# Nanobody changes at the surface of a bacterial DUF4279 domain-containing protein

Target sequence: MRGFLAGKEREEDTYFAYSATLRISGEIPDMDEISATLGLSPTHSHRKGEKRSANGHPYRQDMWSYTPAVERSEPLHRHIDALWLELKPHKRYLMGLKKSLNVDVFAGYRSNCDTAGIEVPHTSLEMFTELEIPFGVSIIVT

Starting nanobody: QVQLQESGGGLVQPGGSLRLSCAASGTIISERNMGWYRQAPGKERELVASITSKGYKAYAESVEGRFTISRDNVKNTLYLQMNSLKPEDTAMYYCRDKTTNSWGQGTQVTVSS

This is the structural model for those sequences.
Amino acid sequence: MRGFLAGKEREEDTYFAYSATLRISGEIPDMDEISATLGLSPTHSHRKGEKRSANGHPYRQDMWSYTPAVERSEPLHRHIDALWLELKPHKRYLMGLKKSLNVDVFAGYRSNCDTAGIEVPHTSLEMFTELEIPFGVSIIVT
Amino acid sequence: QVQLQESGGGLVQPGGSLRLSCAASGTIISERNMGWYRQAPGKERELVASITSKGYKAYAESVEGRFTISRDNVKNTLYLQMNSLKPEDTAMYYCRDKTTNSWGQGTQVTVSS
Repeated sequence: MRGFLAGKEREEDTYFAYSATLRISGEIPDMDEISATLGLSPTHSHRKGEKRSANGHPYRQDMWSYTPAVERSEPLHRHIDALWLELKPHKRYLMGLKKSLNVDVFAGYRSNCDTAGIEVPHTSLEMFTELEIPFGVSIIVT
Repeated sequence: QVQLQESGGGLVQPGGSLRLSCAASGTIISERNMGWYRQAPGKERELVASITSKGYKAYAESVEGRFTISRDNVKNTLYLQMNSLKPEDTAMYYCRDKTTNSWGQGTQVTVSS
């Protein structure tokens, strides 16, 4: 957030937007099996070779992904917690998928604050330690 | 606006059965991803059972074989049939429309002799 200096400059409204998305990618034999086992409908899926748009490059891998329905302005840990709530009962299955597929969580951060930080409580990091996946954040500051 | 109202909780002896109901308005259950969750005192809320818009059903390992999620599209109602109840199943049970992230108020299940 840019502060008010000398009384003349308008302060922009601060915004923050967050997300957390489970991504399963690679050569996926049966996407319906993932959906059935997790009890989740994918928020996005595609097959290798499909195009994002008529003039786009074809996808390089199959993808099954799920983003929980949490308001984007909610703090990042709310998105992480909502995702783990759905995934925790299926830890063994997800760990098994890692043997042949890529399994990760894409955490998104977007704001107009170039001096803000991100705080994630230790209790919200359980998913990353249990699934043995990196905690990575895609950061866009505009 | 989605509204979810749970009912059917109560006190039951170990080994007993209950059927929870979740009446919905402002949403069409047959087109949504729905779930039952529970929370015992001092514990984190946990997923118990899920049903997708395509009809896939999934269960937490602790209840698989004992609990069955289902829905009645005419009544727009979600169900959780709970058989062979154990004291560990004692909790507040919540219905959720995962698509809209809407929660019910909960119904108490107590399994005690």

The site on this DUF4279 protein comprised a helix bearing Asp32, Ser35 and Ala36, the following Gly39–Leu40–Ser41 loop, and a patch around Leu85, Glu86 and Pro89. The nanobody's binding loops CDR1 and CDR2 met the first two regions, while its framework covered the patch. From CDR3, Arg96 and Lys98 formed salt bridges with target Glu86.

All structures and effects on binding were computed predictions, not measurements. Numbering is sequential along each chain, with no antibody scheme.

## Trial 1: Threonine in place of Ser53

This CDR2 change strengthened predicted binding and was carried forward. Threonine kept the hydroxyl and added a methyl group, but both residues only grazed target Ser41, so the contacts did not explain the gain.

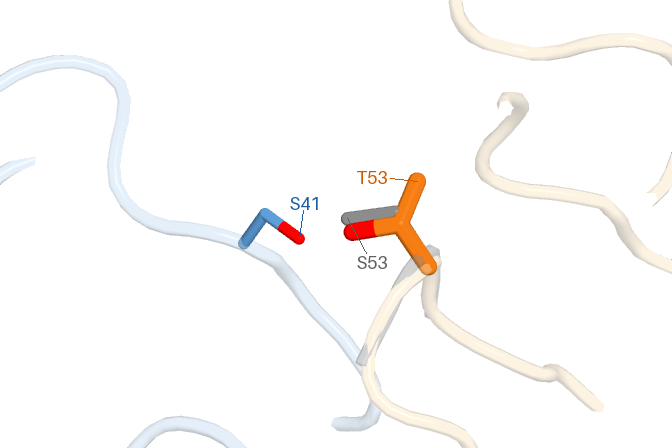
Threonine (orange) in place of Ser53 (gray), with target Ser41 (blue). Dashes in these pictures mark polar contacts in a single prediction; the text goes by what most predictions agree on, which may be fewer bonds.

## Trial 2: Phenylalanine in place of Tyr56, arginine in place of Lys98

Predicted binding after this pair deteriorated sharply against the best design so far. Binder Tyr56 had rested on target Asp32, Ser35 and Ala36, while Lys98 had linked the target's Gly39 backbone and Glu86. No reliable pose emerged, and neither change could be blamed alone.

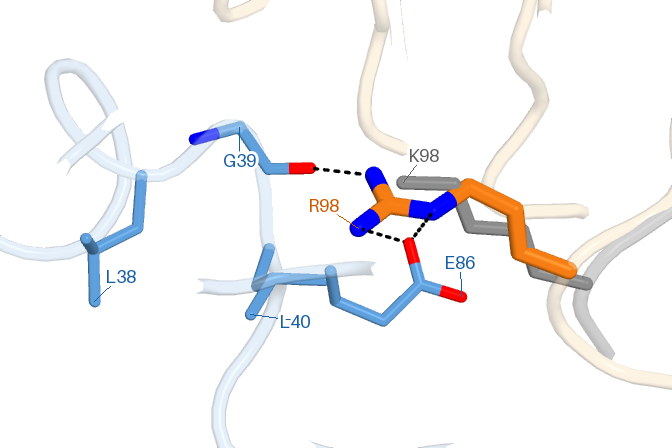
Arginine in place of Lys98, with target Gly39 and Glu86.

## Trial 3: Valine in place of Ala58

With valine here in CDR2, the nanobody was predicted to bind far more loosely. Alanine had skimmed target Ala36 through Gly39 and His90. Valine pressed against Gly39, but binder Leu47, Ser50 and Tyr56 each lost a contact, suggesting that its branched side chain disturbed the surrounding fit.

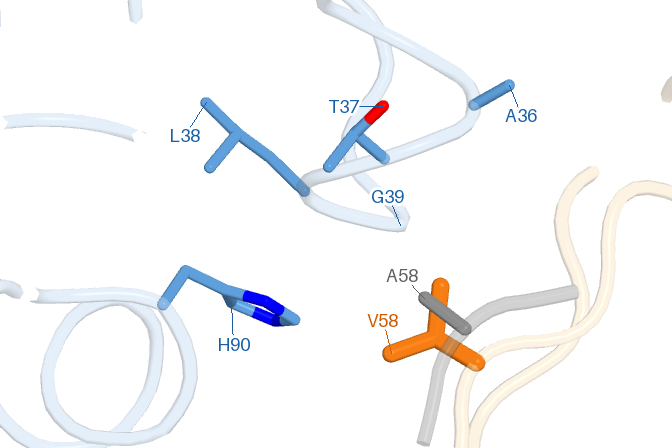
Valine in place of Ala58, with target Ala36 through Gly39 and His90.

## Trial 4: Arginine in place of Ser50

This CDR2 change greatly weakened predicted binding. Serine had sat against target Gly39, and the variant could not be placed reliably. A long, charged side chain probably lacked room so near the target backbone.

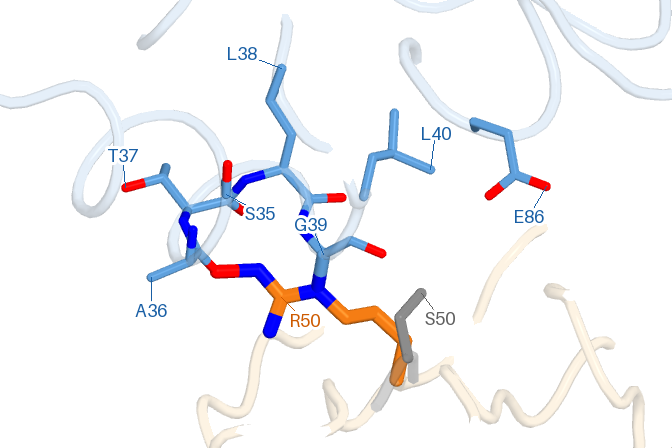
Arginine in place of Ser50, with target Ser35 through Leu40 and Glu86.

## Trial 5: Asparagine in place of Ser50

Predicted binding with asparagine remained comparable, and serine stayed. The amide kept the contact with target Gly39 and added hydrogen bonds to its backbone and to Glu86. Binder Lys98 lost its packing against Glu86, which may have offset them.

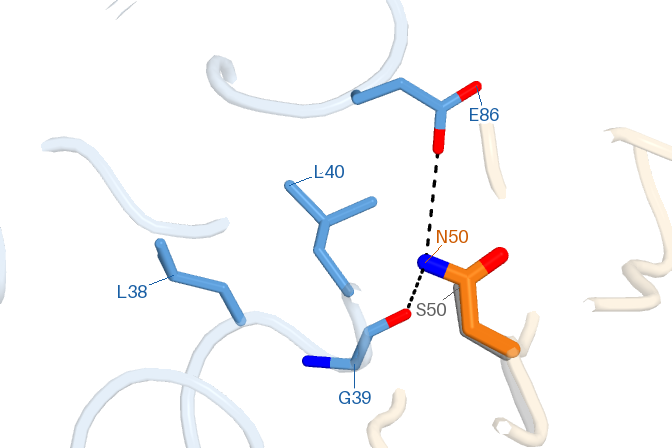
Asparagine in place of Ser50, with target Gly39 and Glu86.

## Trial 6: Glutamate in place of Ala58, tryptophan in place of Arg96

With both changes, the nanobody was expected to bind much more loosely. It had no dependable pose. Tryptophan could not reproduce arginine's salt bridge to target Glu86, and glutamate brought negative charge to a position near that same acid. Either could have contributed.

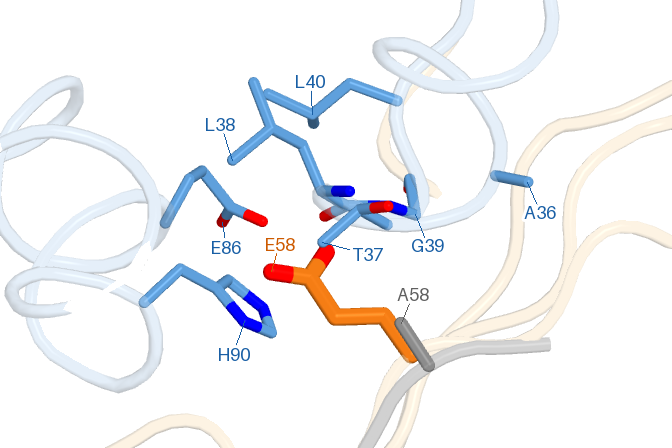
Glutamate in place of Ala58, laid onto the earlier pose, with target Leu38, Glu86 and His90.

## Trial 7: Threonine in place of Lys57, lysine in place of Arg96

Together these changes strengthened predicted binding, and both were kept. Position 57 in CDR2 only brushed target Ala36 before and after, while lysine in CDR3 preserved the salt bridge to target Glu86. The contacts revealed neither why the pair helped nor which change mattered.

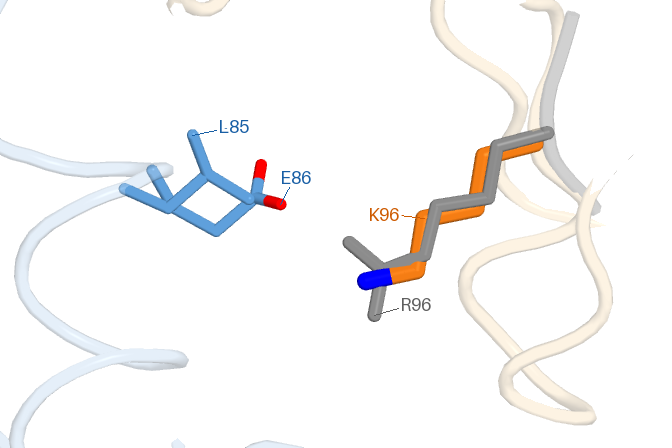
Lysine in place of Arg96, with target Leu85 and Glu86.

## Trial 8: Arginine in place of Tyr59

Modelled binding after this CDR2 change stayed about the same, and tyrosine was retained. Both side chains scarcely reached target His90, consistent with a peripheral position. Binder Thr53 gained a hydrogen bond to target Ser41, while binder Ala60 lost its packing against target Pro89.

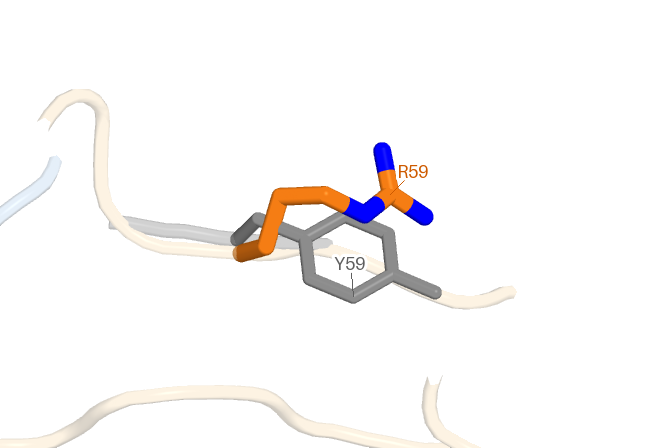
Arginine in place of Tyr59, with no target residue near enough to draw.

## Trial 9: Serine in place of Thr52

With serine here in CDR2, the nanobody was predicted to bind more tightly, and this became the best design so far. Threonine had leaned on target Gly39 and Leu40. Serine still touched Leu40 and made a backbone-to-backbone hydrogen bond with Gly39, perhaps because losing a methyl let the chains approach.

Binder Asn33 also settled against target Leu40 and Ser41, moving its hydrogen bond to the Ser41 backbone, although binder Lys98 gave up its bond to Gly39.

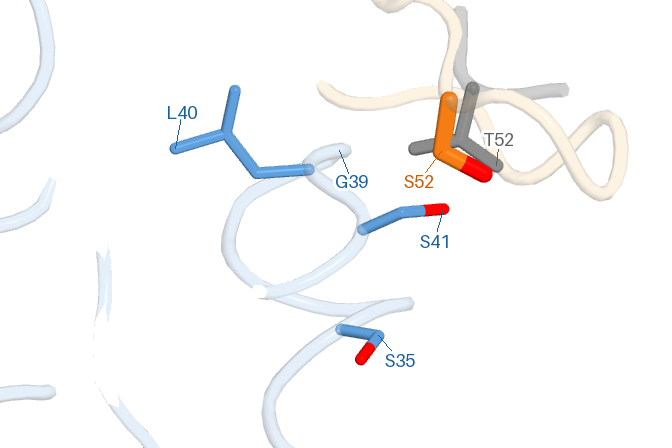
Serine in place of Thr52, with target Gly39, Leu40 and Ser41.

## Trial 10: Proline in place of Asn33

This CDR1 change greatly weakened predicted binding. Proline, which cannot donate a hydrogen bond, made no lasting contact where asparagine had held target Leu40 and Ser41. The backbone bond between binder Ser52 and target Gly39 also disappeared.

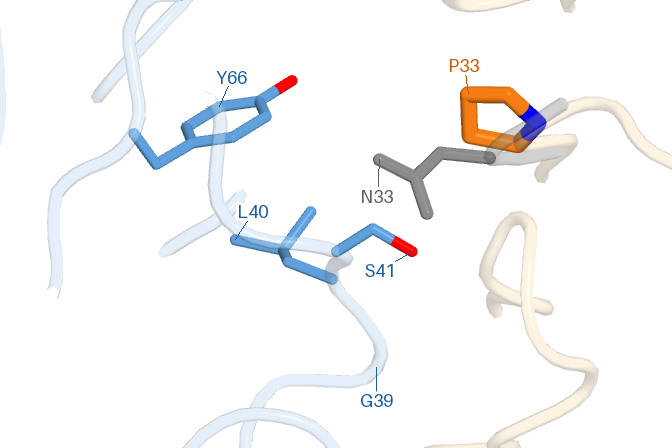
Proline in place of Asn33, with target Gly39, Leu40 and Ser41.

## Trial 11: Tyrosine in place of Asn33, methionine in place of Lys98

Computed binding after these changes deteriorated severely. They removed both the amide that bonded to the target's Ser41 backbone and the charge that paired with its Glu86. No trustworthy pose remained, and the two effects could not be separated here.

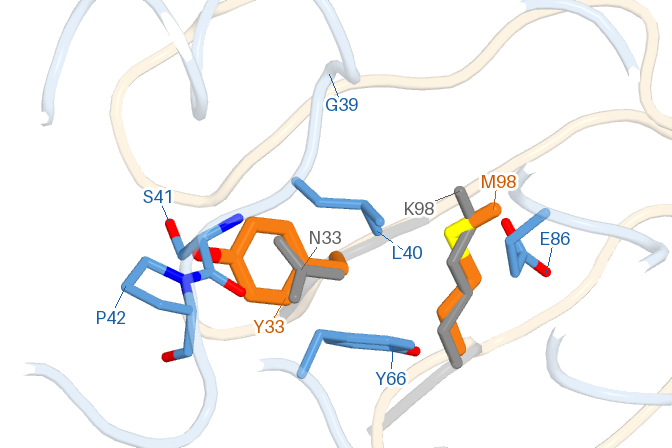
Tyrosine and methionine in place of Asn33 and Lys98, laid onto the earlier pose, with target Ser41 and Glu86.

## Trial 12: Serine in place of Asn33, histidine in place of Thr53

With this pair, the nanobody was predicted to bind far more loosely. Both original residues had lain against target Ser41 and hydrogen-bonded to it. Histidine kept a hydrogen bond, but the shorter serine hardly reached, and binder Ser52 lost its backbone bond to target Gly39.

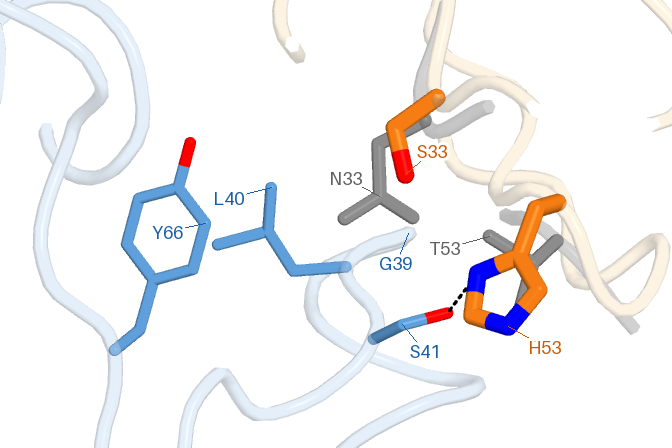
Serine and histidine in place of Asn33 and Thr53, with target Gly39 through Ser41.

## Trial 13: Phenylalanine in place of Ala58

This change weakened predicted binding. Alanine by now rested on target Leu38, whereas the ring reached Pro89 and His90. Binder Asn33 lost its bond to the target's Ser41 backbone, and binder Leu47 left target Glu86. As with valine, added bulk seemed to cost contacts elsewhere.

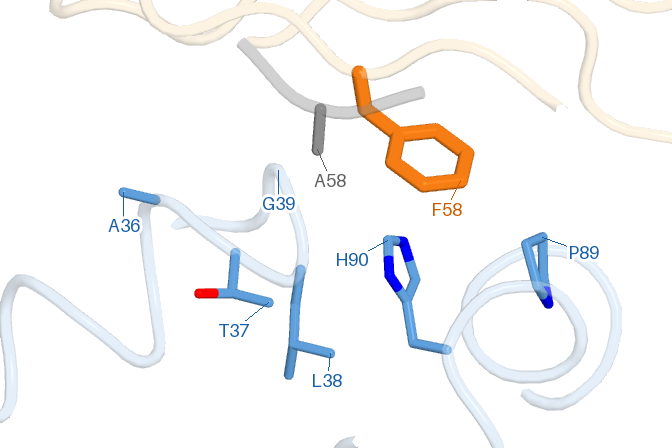
Phenylalanine in place of Ala58, with target Leu38, Pro89 and His90.

## Trial 14: Tyrosine in place of Asn33

Predicted binding with tyrosine alone deteriorated steeply. The ring spread over target Ser35 and Gly39 through Ser41, but lacked asparagine's bond to the backbone. The pose shifted, probably to accommodate it, and binder Leu47 and Ser50 lost contacts.

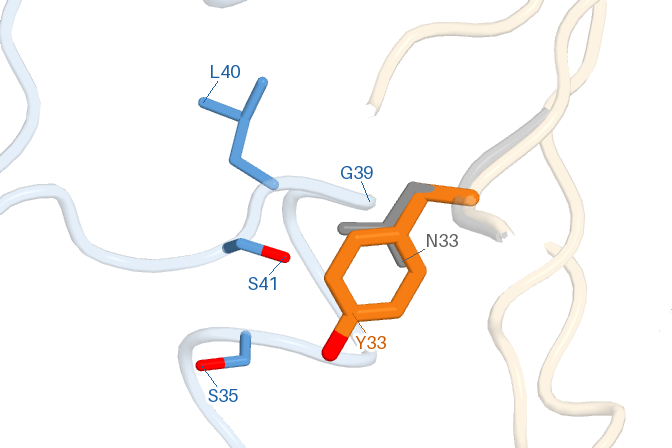
Tyrosine in place of Asn33, the old binder laid onto the new pose, with target Ser35 and Gly39 through Ser41.

## Trial 15: Isoleucine in place of Asn33

With isoleucine, the nanobody was expected to bind more loosely. Packing against target Leu40 and Ser41 survived, but the hydrogen bond to the Ser41 backbone did not, nor did binder Ser52's bond to target Gly39. Nonpolar contact alone was apparently insufficient.

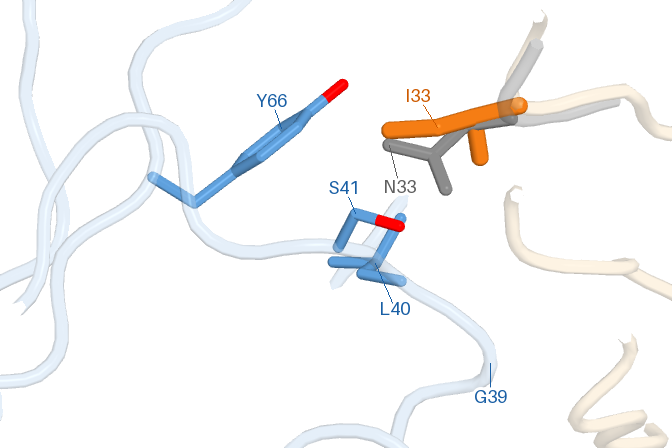
Isoleucine in place of Asn33, with target Leu40 and Ser41.

## Trial 16: Glutamate in place of Asn33, phenylalanine in place of Tyr59

These changes weakened modelled binding. Glutamate still bonded to target Ser41, and position 59 stayed at the fringe near target His90. However, binder Ser52 and Thr53 lost their backbone bonds to the target loop. The longer glutamate may have displaced them, though it was not tested alone.

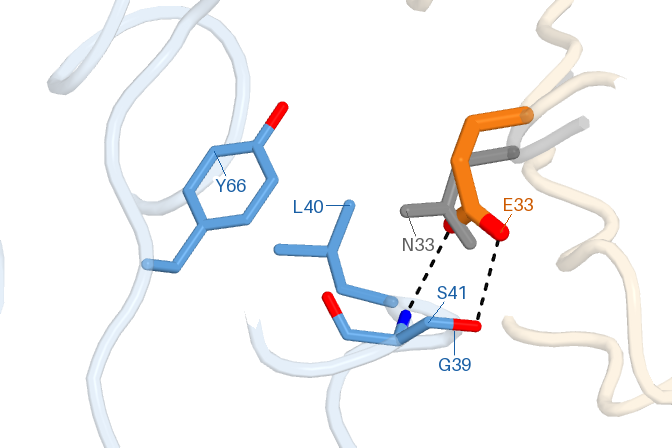
Glutamate in place of Asn33, with target Gly39 through Ser41.

## Trial 17: Arginine in place of Tyr56

Predicted binding after this CDR2 change deteriorated. Arginine formed a salt bridge with target Glu33 and still touched Ala36, but gave up tyrosine's contacts with Asp32 and Ser35. Binder Asn33 also lost its bond to the target's Ser41 backbone. The charge pair apparently could not replace a broad ring lying along the helix.

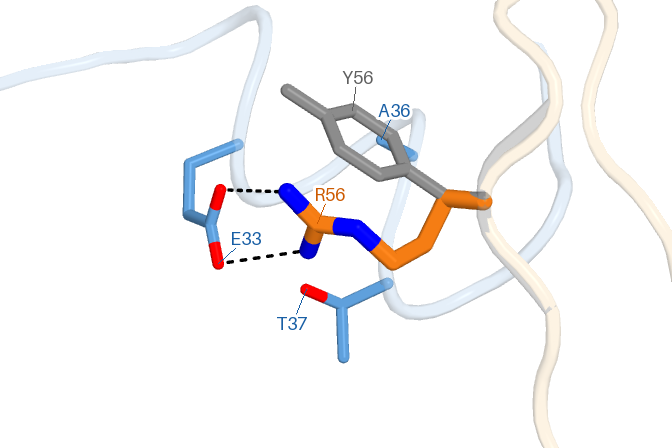
Arginine in place of Tyr56, the old binder laid onto the new pose, with target Glu33, Ala36 and Thr37.

## The final design

The best design came from trial 9 and carried serine in place of Thr52, threonine in place of Ser53 and of Lys57, and lysine in place of Arg96. It was predicted to bind far better than the start, with a confidently modelled interface.

Final sequence: QVQLQESGGGLVQPGGSLRLSCAASGTIISERNMGWYRQAPGKERELVASISTKGYTAYAESVEGRFTISRDNVKNTLYLQMNSLKPEDTAMYYCKDKTTNSWGQGTQVTVSS

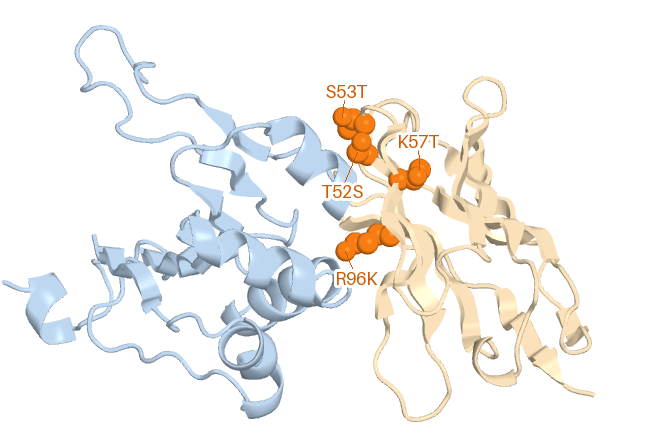
The final complex, with the target pale blue, the binder pale orange and the changed side chains as orange spheres.

## What this target wants from a binder

The predictions favored compact polar residues against the target's Gly39–Ser41 loop: binder Asn33 and Ser52 bonding to its backbone, Thr53 holding Ser41, and serine or asparagine at position 50. They also preferred aromatic Tyr56 along the neighboring helix and small Ala58 beside target Leu38.

Target Glu86 was paired with binder Lys98, and lysine suited position 96, although its salt bridge came and went. Binder Tyr37, Leu47 and Trp103 covered the Leu85–Pro89 patch, and Lys54 paired with target Asp32, but these were never varied.

The predictions argued against replacing binder Asn33, enlarging Ala58, or putting arginine at 50 or 56. Replacing Lys98 or removing the charge at 96 also fared badly, though only tested alongside other changes. Overall, they favored conservative changes that preserved the close fit to the target loop.